The target is the coenzyme Q-binding protein COQ10 START domain-containing protein from Meyerozyma.

Target sequence: MQDAVGGLNLLLYKYTVCHNSTNMTKISTSIIIDAPPSKVKEVFLDFKSYPSWNSFVTSIKGDSQEVGSILNVEITPPGKSKQQFKPKIVENSDTKFAWVGSLGSEYIFKGHHQYEFISVENGTKTKLVQSEDFSGILSSPLLYLVKASTLKGFENSNEDLKKKVESS

Starting minibinder: SEAEWEAFVDEHMNDDASLFIPPEALAELAESLRNFGFEPEVIRAVMRVLFRRYGGADFDEFLRRQ

Predicted complex (target, then binder):
Amino acid sequence: MQDAVGGLNLLLYKYTVCHNSTNMTKISTSIIIDAPPSKVKEVFLDFKSYPSWNSFVTSIKGDSQEVGSILNVEITPPGKSKQQFKPKIVENSDTKFAWVGSLGSEYIFKGHHQYEFISVENGTKTKLVQSEDFSGILSSPLLYLVKASTLKGFENSNEDLKKKVESS
Amino acid sequence: SEAEWEAFVDEHMNDDASLFIPPEALAELAESLRNFGFEPEVIRAVMRVLFRRYGGADFDEFLRRQ
Repeated sequence: MQDAVGGLNLLLYKYTVCHNSTNMTKISTSIIIDAPPSKVKEVFLDFKSYPSWNSFVTSIKGDSQEVGSILNVEITPPGKSKQQFKPKIVENSDTKFAWVGSLGSEYIFKGHHQYEFISVENGTKTKLVQSEDFSGILSSPLLYLVKASTLKGFENSNEDLKKKVESS
Repeated sequence: SEAEWEAFVDEHMNDDASLFIPPEALAELAESLRNFGFEPEVIRAVMRVLFRRYGGADFDEFLRRQ
């Protein structure tokens, strides 16, 4: 029964998260960066520099930044071991960058990760929106395990990018 | 526990009776989950549920081939 009490609380949380469709399958964060979108995107796309400034996305490697290219990405969520995956770039425009990753197949677990570089203050500042939509038959149970650390990781990465852009 | 994780995964998965996952894809998934950093207990629970619903093959035999 000791584990049943902890298991009941865990189960109730999982049930609530699973039935909240507006929040269950999406994580979204934003931050204001005191620089134009083009400068923010330039720093964002300098993948080789990530180990030097980004505490969450600790490595991005790839031969190309074109749509359809496969990257090798390493993340280190707060308090967790490094995680590696190979997402495919699905969008890379002046205002948006997005990739899709999966575990097994997109029917099992798929993450559609995107960054939006929104011009604010007449183009002198950027509202960066970093978000991910999760889908697949395992999205609910696996997201439960990683949601809190992933959300904190997004927030840390946003702040790290802000600091990097504003100091250069 | 693994049993608690198995019950959680089984209860919270979307039910898609038309979905079939061949054993080769399940093996690839297990490797992907390990590389992504999930704990072995969680991976075993996930694979057991998926095999029961979609795999069609003996789960213990599948694991021995890993």

Every structure and every effect on binding described here is a computer prediction, not a measurement.

The first step makes the changes F8D, L33K and V46L in the starting binder, which serves as the template until a variant outperforms it. Binder Phe8, in helix 1, rests on target Pro141 and Tyr144; Leu33, in helix 2, grazes target Leu103 and Leu142; and Val46, in helix 3, meets target Leu138. The combination is predicted to weaken binding and is dropped. No reliable model of the complex emerges. Two new charges facing a greasy surface are a plausible cause, though the larger residue at position 46 could also contribute.

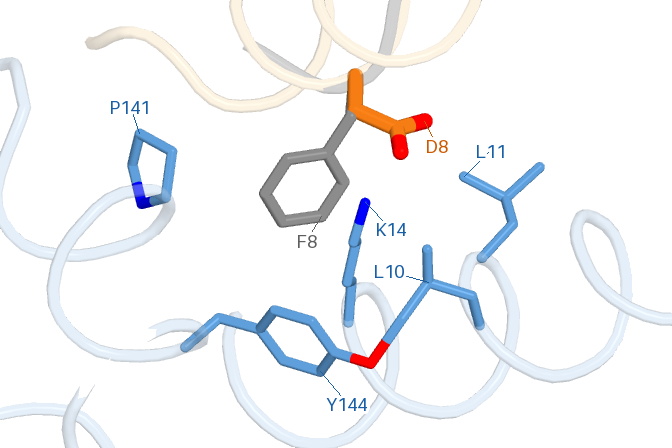
F8D laid onto the earlier design's pose near target Pro141 and Tyr144, with the old side chain gray, the new one orange and target residues blue. The close-ups each come from a single predicted structure, whose polar contacts are dashed; the discussion ignores those that don't recur across predictions.

The second step pairs E4N with F8L in helix 1. Binder Glu4 has no stable partner, while Phe8 lies against target Pro141 and Tyr144. Predicted binding is about the same, so the template stays. Leu8 touches target Tyr144 and Leu145, and the binder shifts, separating its Leu29 from target Gly104 and its Phe38 from target Leu145. An aromatic ring seems dispensable at position 8.

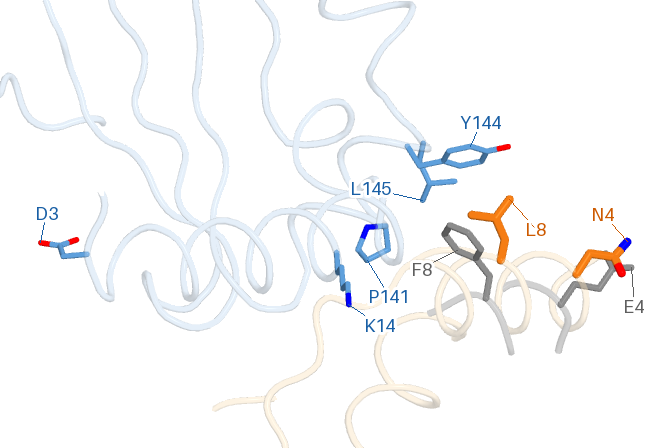
F8L and E4N, with target Pro141, Tyr144 and Leu145.

Next come L33M and L50Y. Binder Leu33 only brushes target Leu103 and Leu142, and Leu50, in helix 3, sits against target Leu138. This pair is predicted to diminish binding and is not kept. The variant cannot be placed on the target with confidence. A tyrosine may be too bulky beside target Leu138, but its effect cannot be separated from that of the methionine.

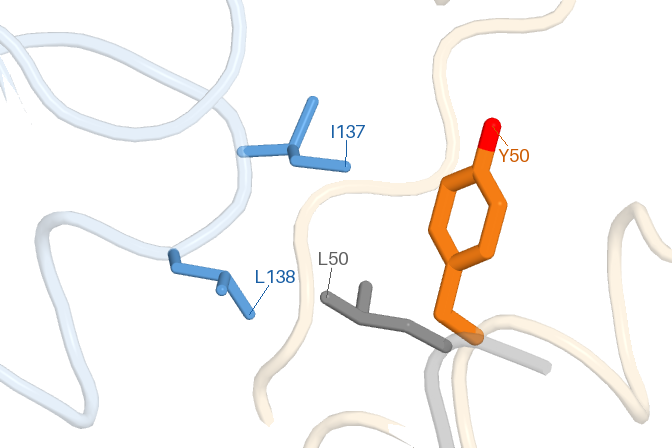
L50Y, with target Ile137 and Leu138.

Step four combines W5A, N14D and S32D. Binder Trp5, in helix 1, covers target Tyr144 and Leu145, the loop residue Asn14 touches target Ile137, and Ser32, in helix 2, touches target Leu103. The changes are predicted to leave binding essentially unchanged, and the template stands. Ala5 has no lasting contact, and binder Leu50 loses target Leu138. Asp14 and Asp32 keep the old contacts, and hydrogen bonds appear from Asp32 to the backbone of target Gly104, and from the backbones of binder Asp14 and Asn35 to those of target Ile137 and Gln84. These bonds may offset the lost packing.

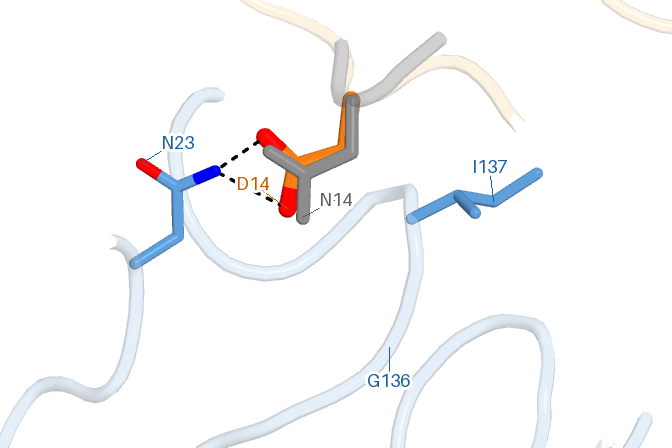
N14D, with the old binder laid onto the new pose near target Gly136 and Ile137.

In step five, S32D comes with L29E and L50F. Binder Leu29, in helix 2, nestles among target Leu103, Gly104 and Ile108, while Ser32 meets target Leu103 and Leu50 meets target Leu138. The set is predicted to weaken binding and is discarded. There is no dependable pose to inspect. Since S32D was tolerated before, the likelier causes are a buried charge at position 29, a large ring at position 50, or both.

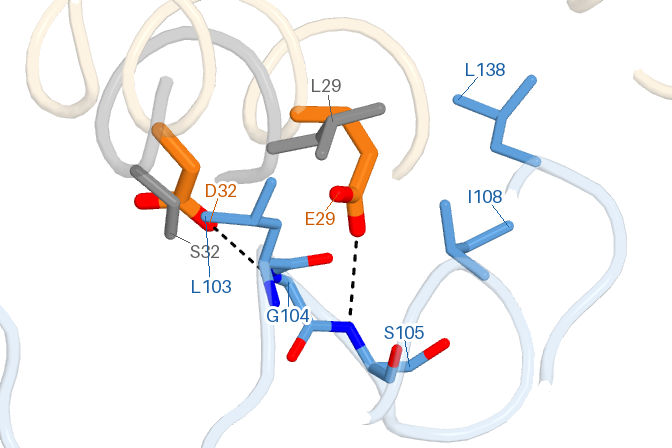
L29E and S32D, with target Leu103, Gly104 and Ile108.

Step six alters the loop after binder helix 1 with A17P and I21V. Ala17 makes no regular contact, and Ile21 leans on target Ile108. Predicted binding hardly moves, and the template is retained. Pro17 stays out of the interface, Val21 still reaches target Ile108, and binder Leu19 picks up target Tyr107. The shorter branched side chain appears sufficient at position 21.

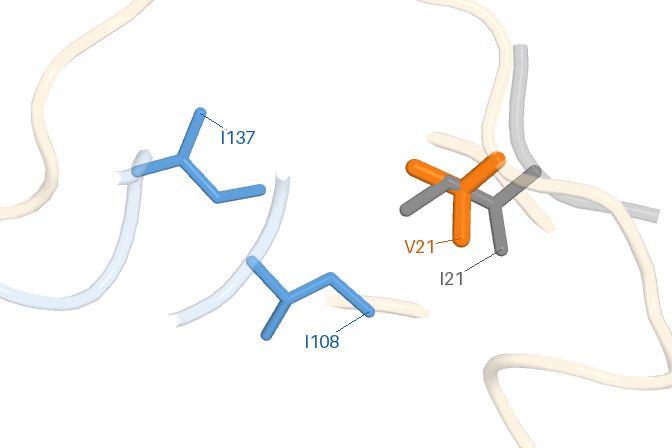
I21V, with target Ile108 and Ile137.

H12R and M13I follow, where helix 1 runs into that loop. Binder His12 touches target Cys18, and Met13 lies across target Ile137 and Leu138. Together the changes are predicted to strengthen binding, and the variant becomes the template. Arg12 now rests on target Pro141, while Ile13 keeps both of methionine's partners. Arginine's long aliphatic stem may suit the proline ring, and the less flexible isoleucine may be cheaper to hold in place; either could account for the gain.

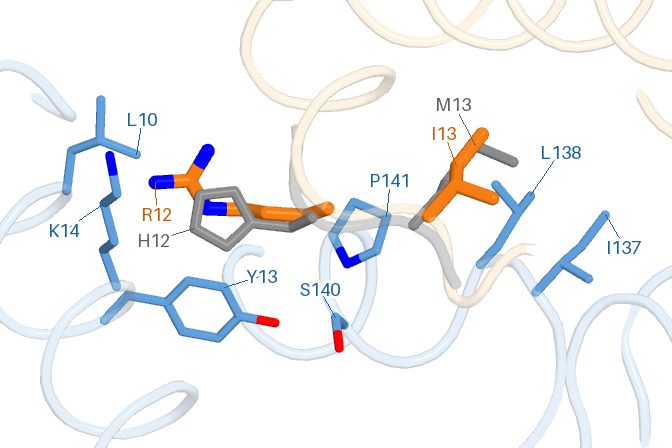
H12R and M13I, with target Ile137, Leu138 and Pro141.

Step eight introduces A17P, E28N and L50V. Neither binder Ala17 nor Glu28, in helix 2, has a steady partner, whereas Leu50 contacts target Leu138. The trio is predicted to boost binding and is carried forward. Val50 retains target Leu138, and Pro17 and Asn28 make no lasting contact. In the binder's loop, Asn14 gains packing against target Ile137, and Leu19 against target Tyr107. A smaller residue at position 50 may let the loop settle closer, perhaps helped by the rigid proline, although A17P brought no gain alongside I21V.

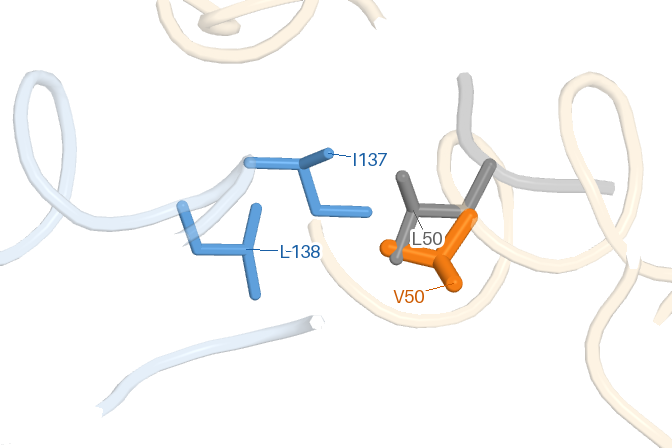
L50V, with target Ile137 and Leu138.

Step nine makes V42I and Y54N in helix 3. Binder Val42 skims target Leu145, and Tyr54 presses on target Ile137. These changes are predicted to diminish binding, so neither is adopted. Ile42 touches target Leu145 just as lightly, and Asn54 holds no contact. The loss of the aromatic cover over target Ile137 is the most likely explanation.

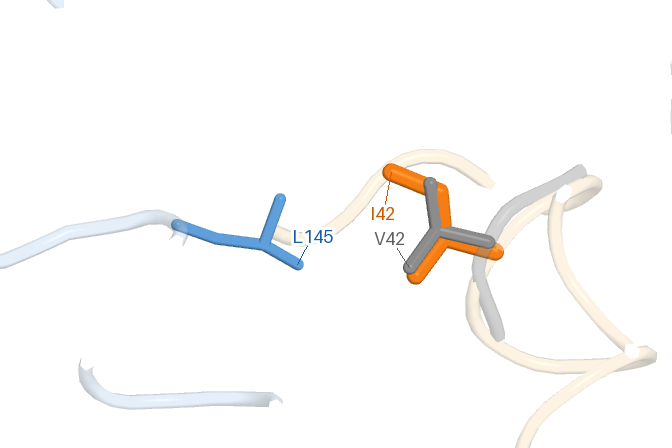
V42I, with target Leu145.

Step ten joins S32D to V46T and D58T. Binder Ser32 sits on target Leu103 and Val46 on target Leu138, while Asp58, in helix 4, has no stable contact. The result is predicted to strengthen binding and becomes the template. Asp32 keeps target Leu103 and again hydrogen bonds to the backbone of target Gly104. Thr46 stays on target Leu138, Thr58 remains outside the interface, and binder Leu19 lets go of target Ile137. A carboxylate is a good partner for a backbone amide, so the new bond may help, though the threonines or the updated template may also matter, as S32D gave no net gain in earlier combinations.

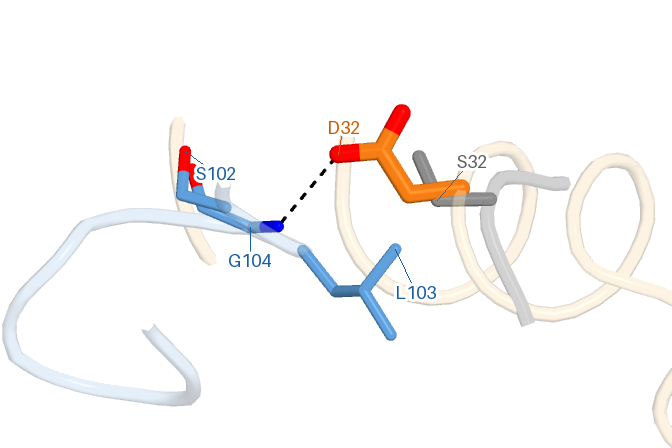
S32D, with target Ser102, Leu103 and Gly104.

The next changes are E4D, A7Y and L29F. Binder Glu4 and Ala7, in helix 1, lack steady contacts, and Leu29 fits against target Leu103, Gly104 and Ile108. This step is predicted to weaken binding greatly, and the template is unchanged. Asp4 and Tyr7 find no partners. Phe29 keeps leucine's contacts and adds target Leu138, and binder Leu19 regains target Ile137. The contacts alone do not explain the loss; the ring may crowd a site better shaped for leucine.

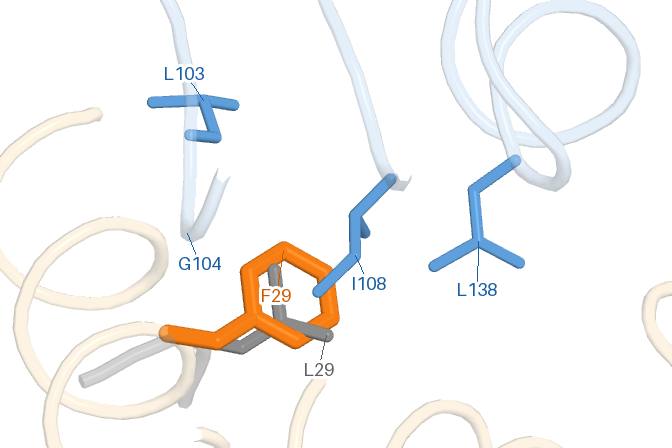
L29F, with target Leu103, Gly104, Ile108 and Leu138.

Step twelve brings W5E, A25D and F36M. In the template, binder Trp5 touches target Leu145. In helix 2, Ala25 grazes target Gly104, Ser105 and Ile108, and Phe36 lies on target Phe85 and Leu103. The combination is predicted to boost binding, and all three changes are kept. Glu5 has no regular contact, but binder Phe8 takes up target Leu145. Asp25 meets target Ser105, while Met36 stays on target Phe85 and hydrogen bonds through its backbone to target Gln83. The tryptophan again seems expendable, and a flexible methionine may fit this target strand more easily than a ring.

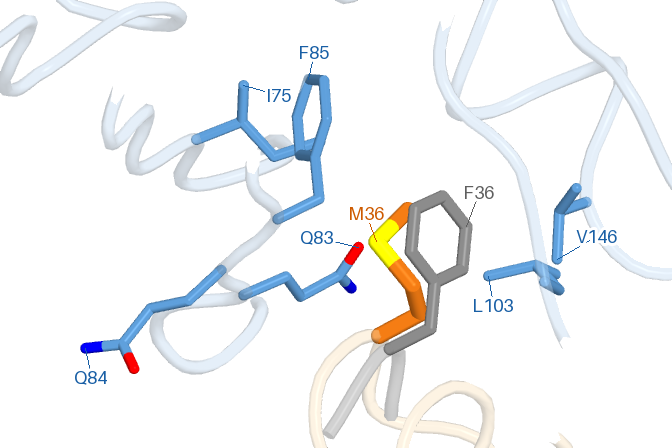
F36M, with target Gln83, Phe85 and Leu103.

Step thirteen tries N28T, G37H and V50L. Binder Asn28 is in faint contact with target Gly104, as is Gly37, in the loop after helix 2, with target Gln83; Val50 rests on target Leu138. The variant is predicted to diminish binding and is set aside. Thr28 closes on target Gly104, His37 touches target Ser81 and hydrogen bonds to the backbone of target Lys82, and Leu50 spans target Ile137 and Leu138. However, binder Asn35 loses its backbone bond to target Gln84, and Met36 leaves target Phe85. That hold on the strand is probably worth more than the added contacts.

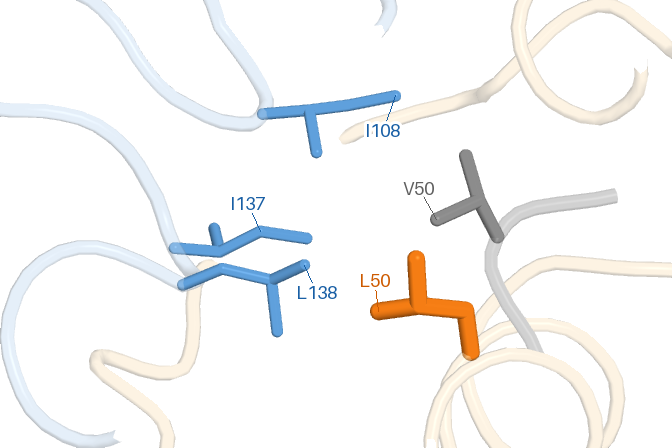
V50L, with target Ile108, Ile137 and Leu138.

Step fourteen consists of I13V, L29I and N35S. Binder Ile13 contacts target Ile137 and Leu138; Leu29 now touches target Leu103, Gly104, Ile108 and Leu138; and Asn35, in helix 2, pairs its backbone with that of target Gln84. The changes are predicted to weaken binding sharply and are not retained. No trustworthy pose is found. Isoleucine branches closer to the backbone than leucine and may fit position 29 poorly, though shortening residue 13 or altering residue 35 could also be responsible.

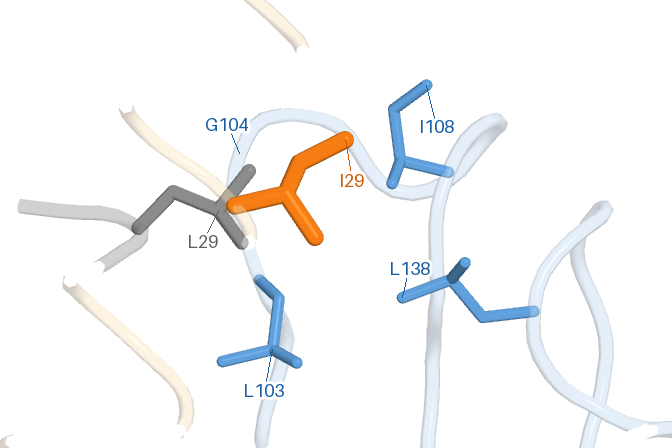
L29I, with target Leu103, Gly104, Ile108 and Leu138.

In step fifteen, I21V accompanies S18D and M47L. Binder Ile21 sits on target Ile108, while Ser18 in the loop and Met47 in helix 3 have no consistent target contact. This set is predicted to strengthen binding and gives the new template. Val21 keeps target Ile108, and Asp18 and Leu47 stay off the interface. Binder Asn28 gains target Gly104 and Val50 gains target Ile137, while Asp25 loses target Ser105. Because I21V was earlier part of a neutral pair, the benefit may come indirectly from the other changes adjusting the binder's own packing.

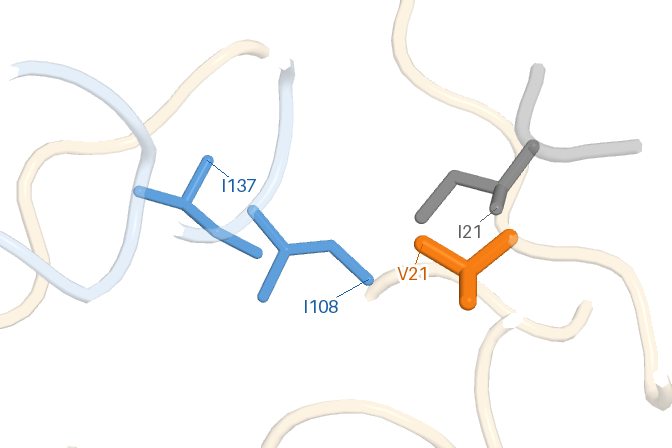
I21V, with target Ile108 and Ile137.

Step sixteen makes F8M and G37N. Binder Phe8 touches target Val5, Pro141, Tyr144 and Leu145, and Gly37 just reaches target Gln83. The pair is predicted to boost binding and is adopted. Met8 gives up target Val5 but keeps the rest, Asn37 hydrogen bonds to the backbone of target Lys82, and binder Val42 settles onto target Leu145. Methionine may adapt well to the target helix, and the bond from position 37 now comes without the strand losses seen in the His37 variant.

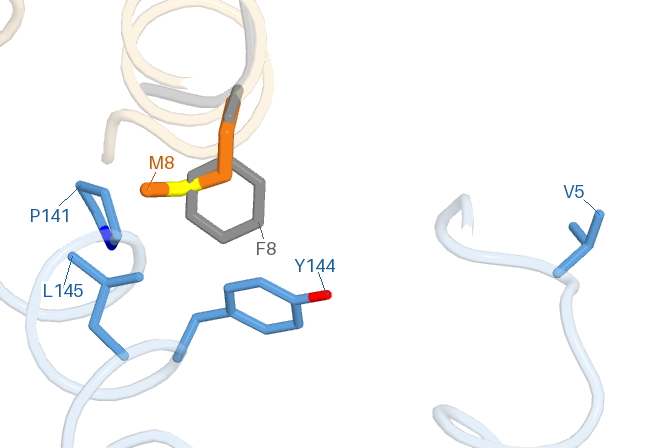
F8M, with target Val5, Pro141, Tyr144 and Leu145.

This variant is the best overall, and its accumulated changes are predicted to strengthen binding greatly relative to the start, with a confidently modelled interface. It carries W5E, F8M, H12R, M13I, A17P, S18D, I21V, A25D, E28N, S32D, F36M, G37N, V46T, M47L, L50V and D58T.

Final sequence: SEAEEEAMVDERINDDPDLFVPPEDLANLAEDLRNMNFEPEVIRATLRVVFRRYGGATFDEFLRRQ

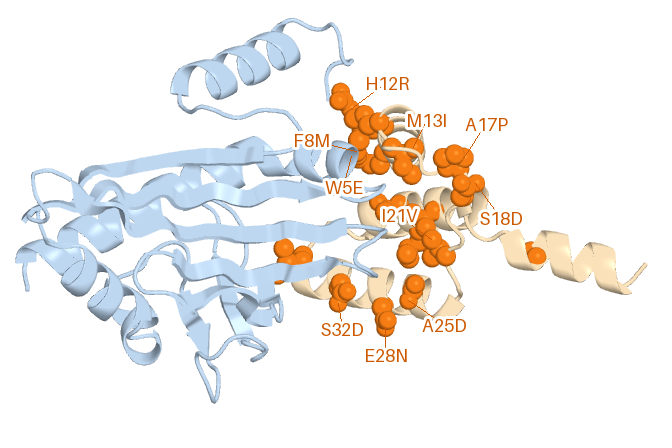
The whole final complex, with the target pale blue, the binder pale orange and side chains that differ from the start as orange spheres.

The predictions favor a binder that covers this target's hydrophobic surface mainly with medium-sized side chains. Target Ile137 and Leu138 take binder Ile13, compact residues at 46 and 50, and the Tyr54 ring. Around target Leu103 and Ile108, leucine is preferred at binder position 29, with a branched aliphatic residue at 21 and Leu19 on neighboring target Tyr107. The target helix from Pro141 to Val146 is met by binder Met8, Val9, Arg12, Phe38 and Val42, and target Phe85 by binder Met36. The favored polar contacts go to the target's backbone: from binder Asp32 to Gly104, from binder Asn37 to Lys82, and from the main chain at binder positions 14 and 35 to Ile137 and Gln84.

Since the changes came in groups, the warnings are inferences. The predictions disfavor charges at binder positions 8, 29 and 33, aromatic rings at 50, a small polar residue at 54, even conservative replacement of Leu29, and extra contacts won at the expense of the hold on target Gln84 and Phe85.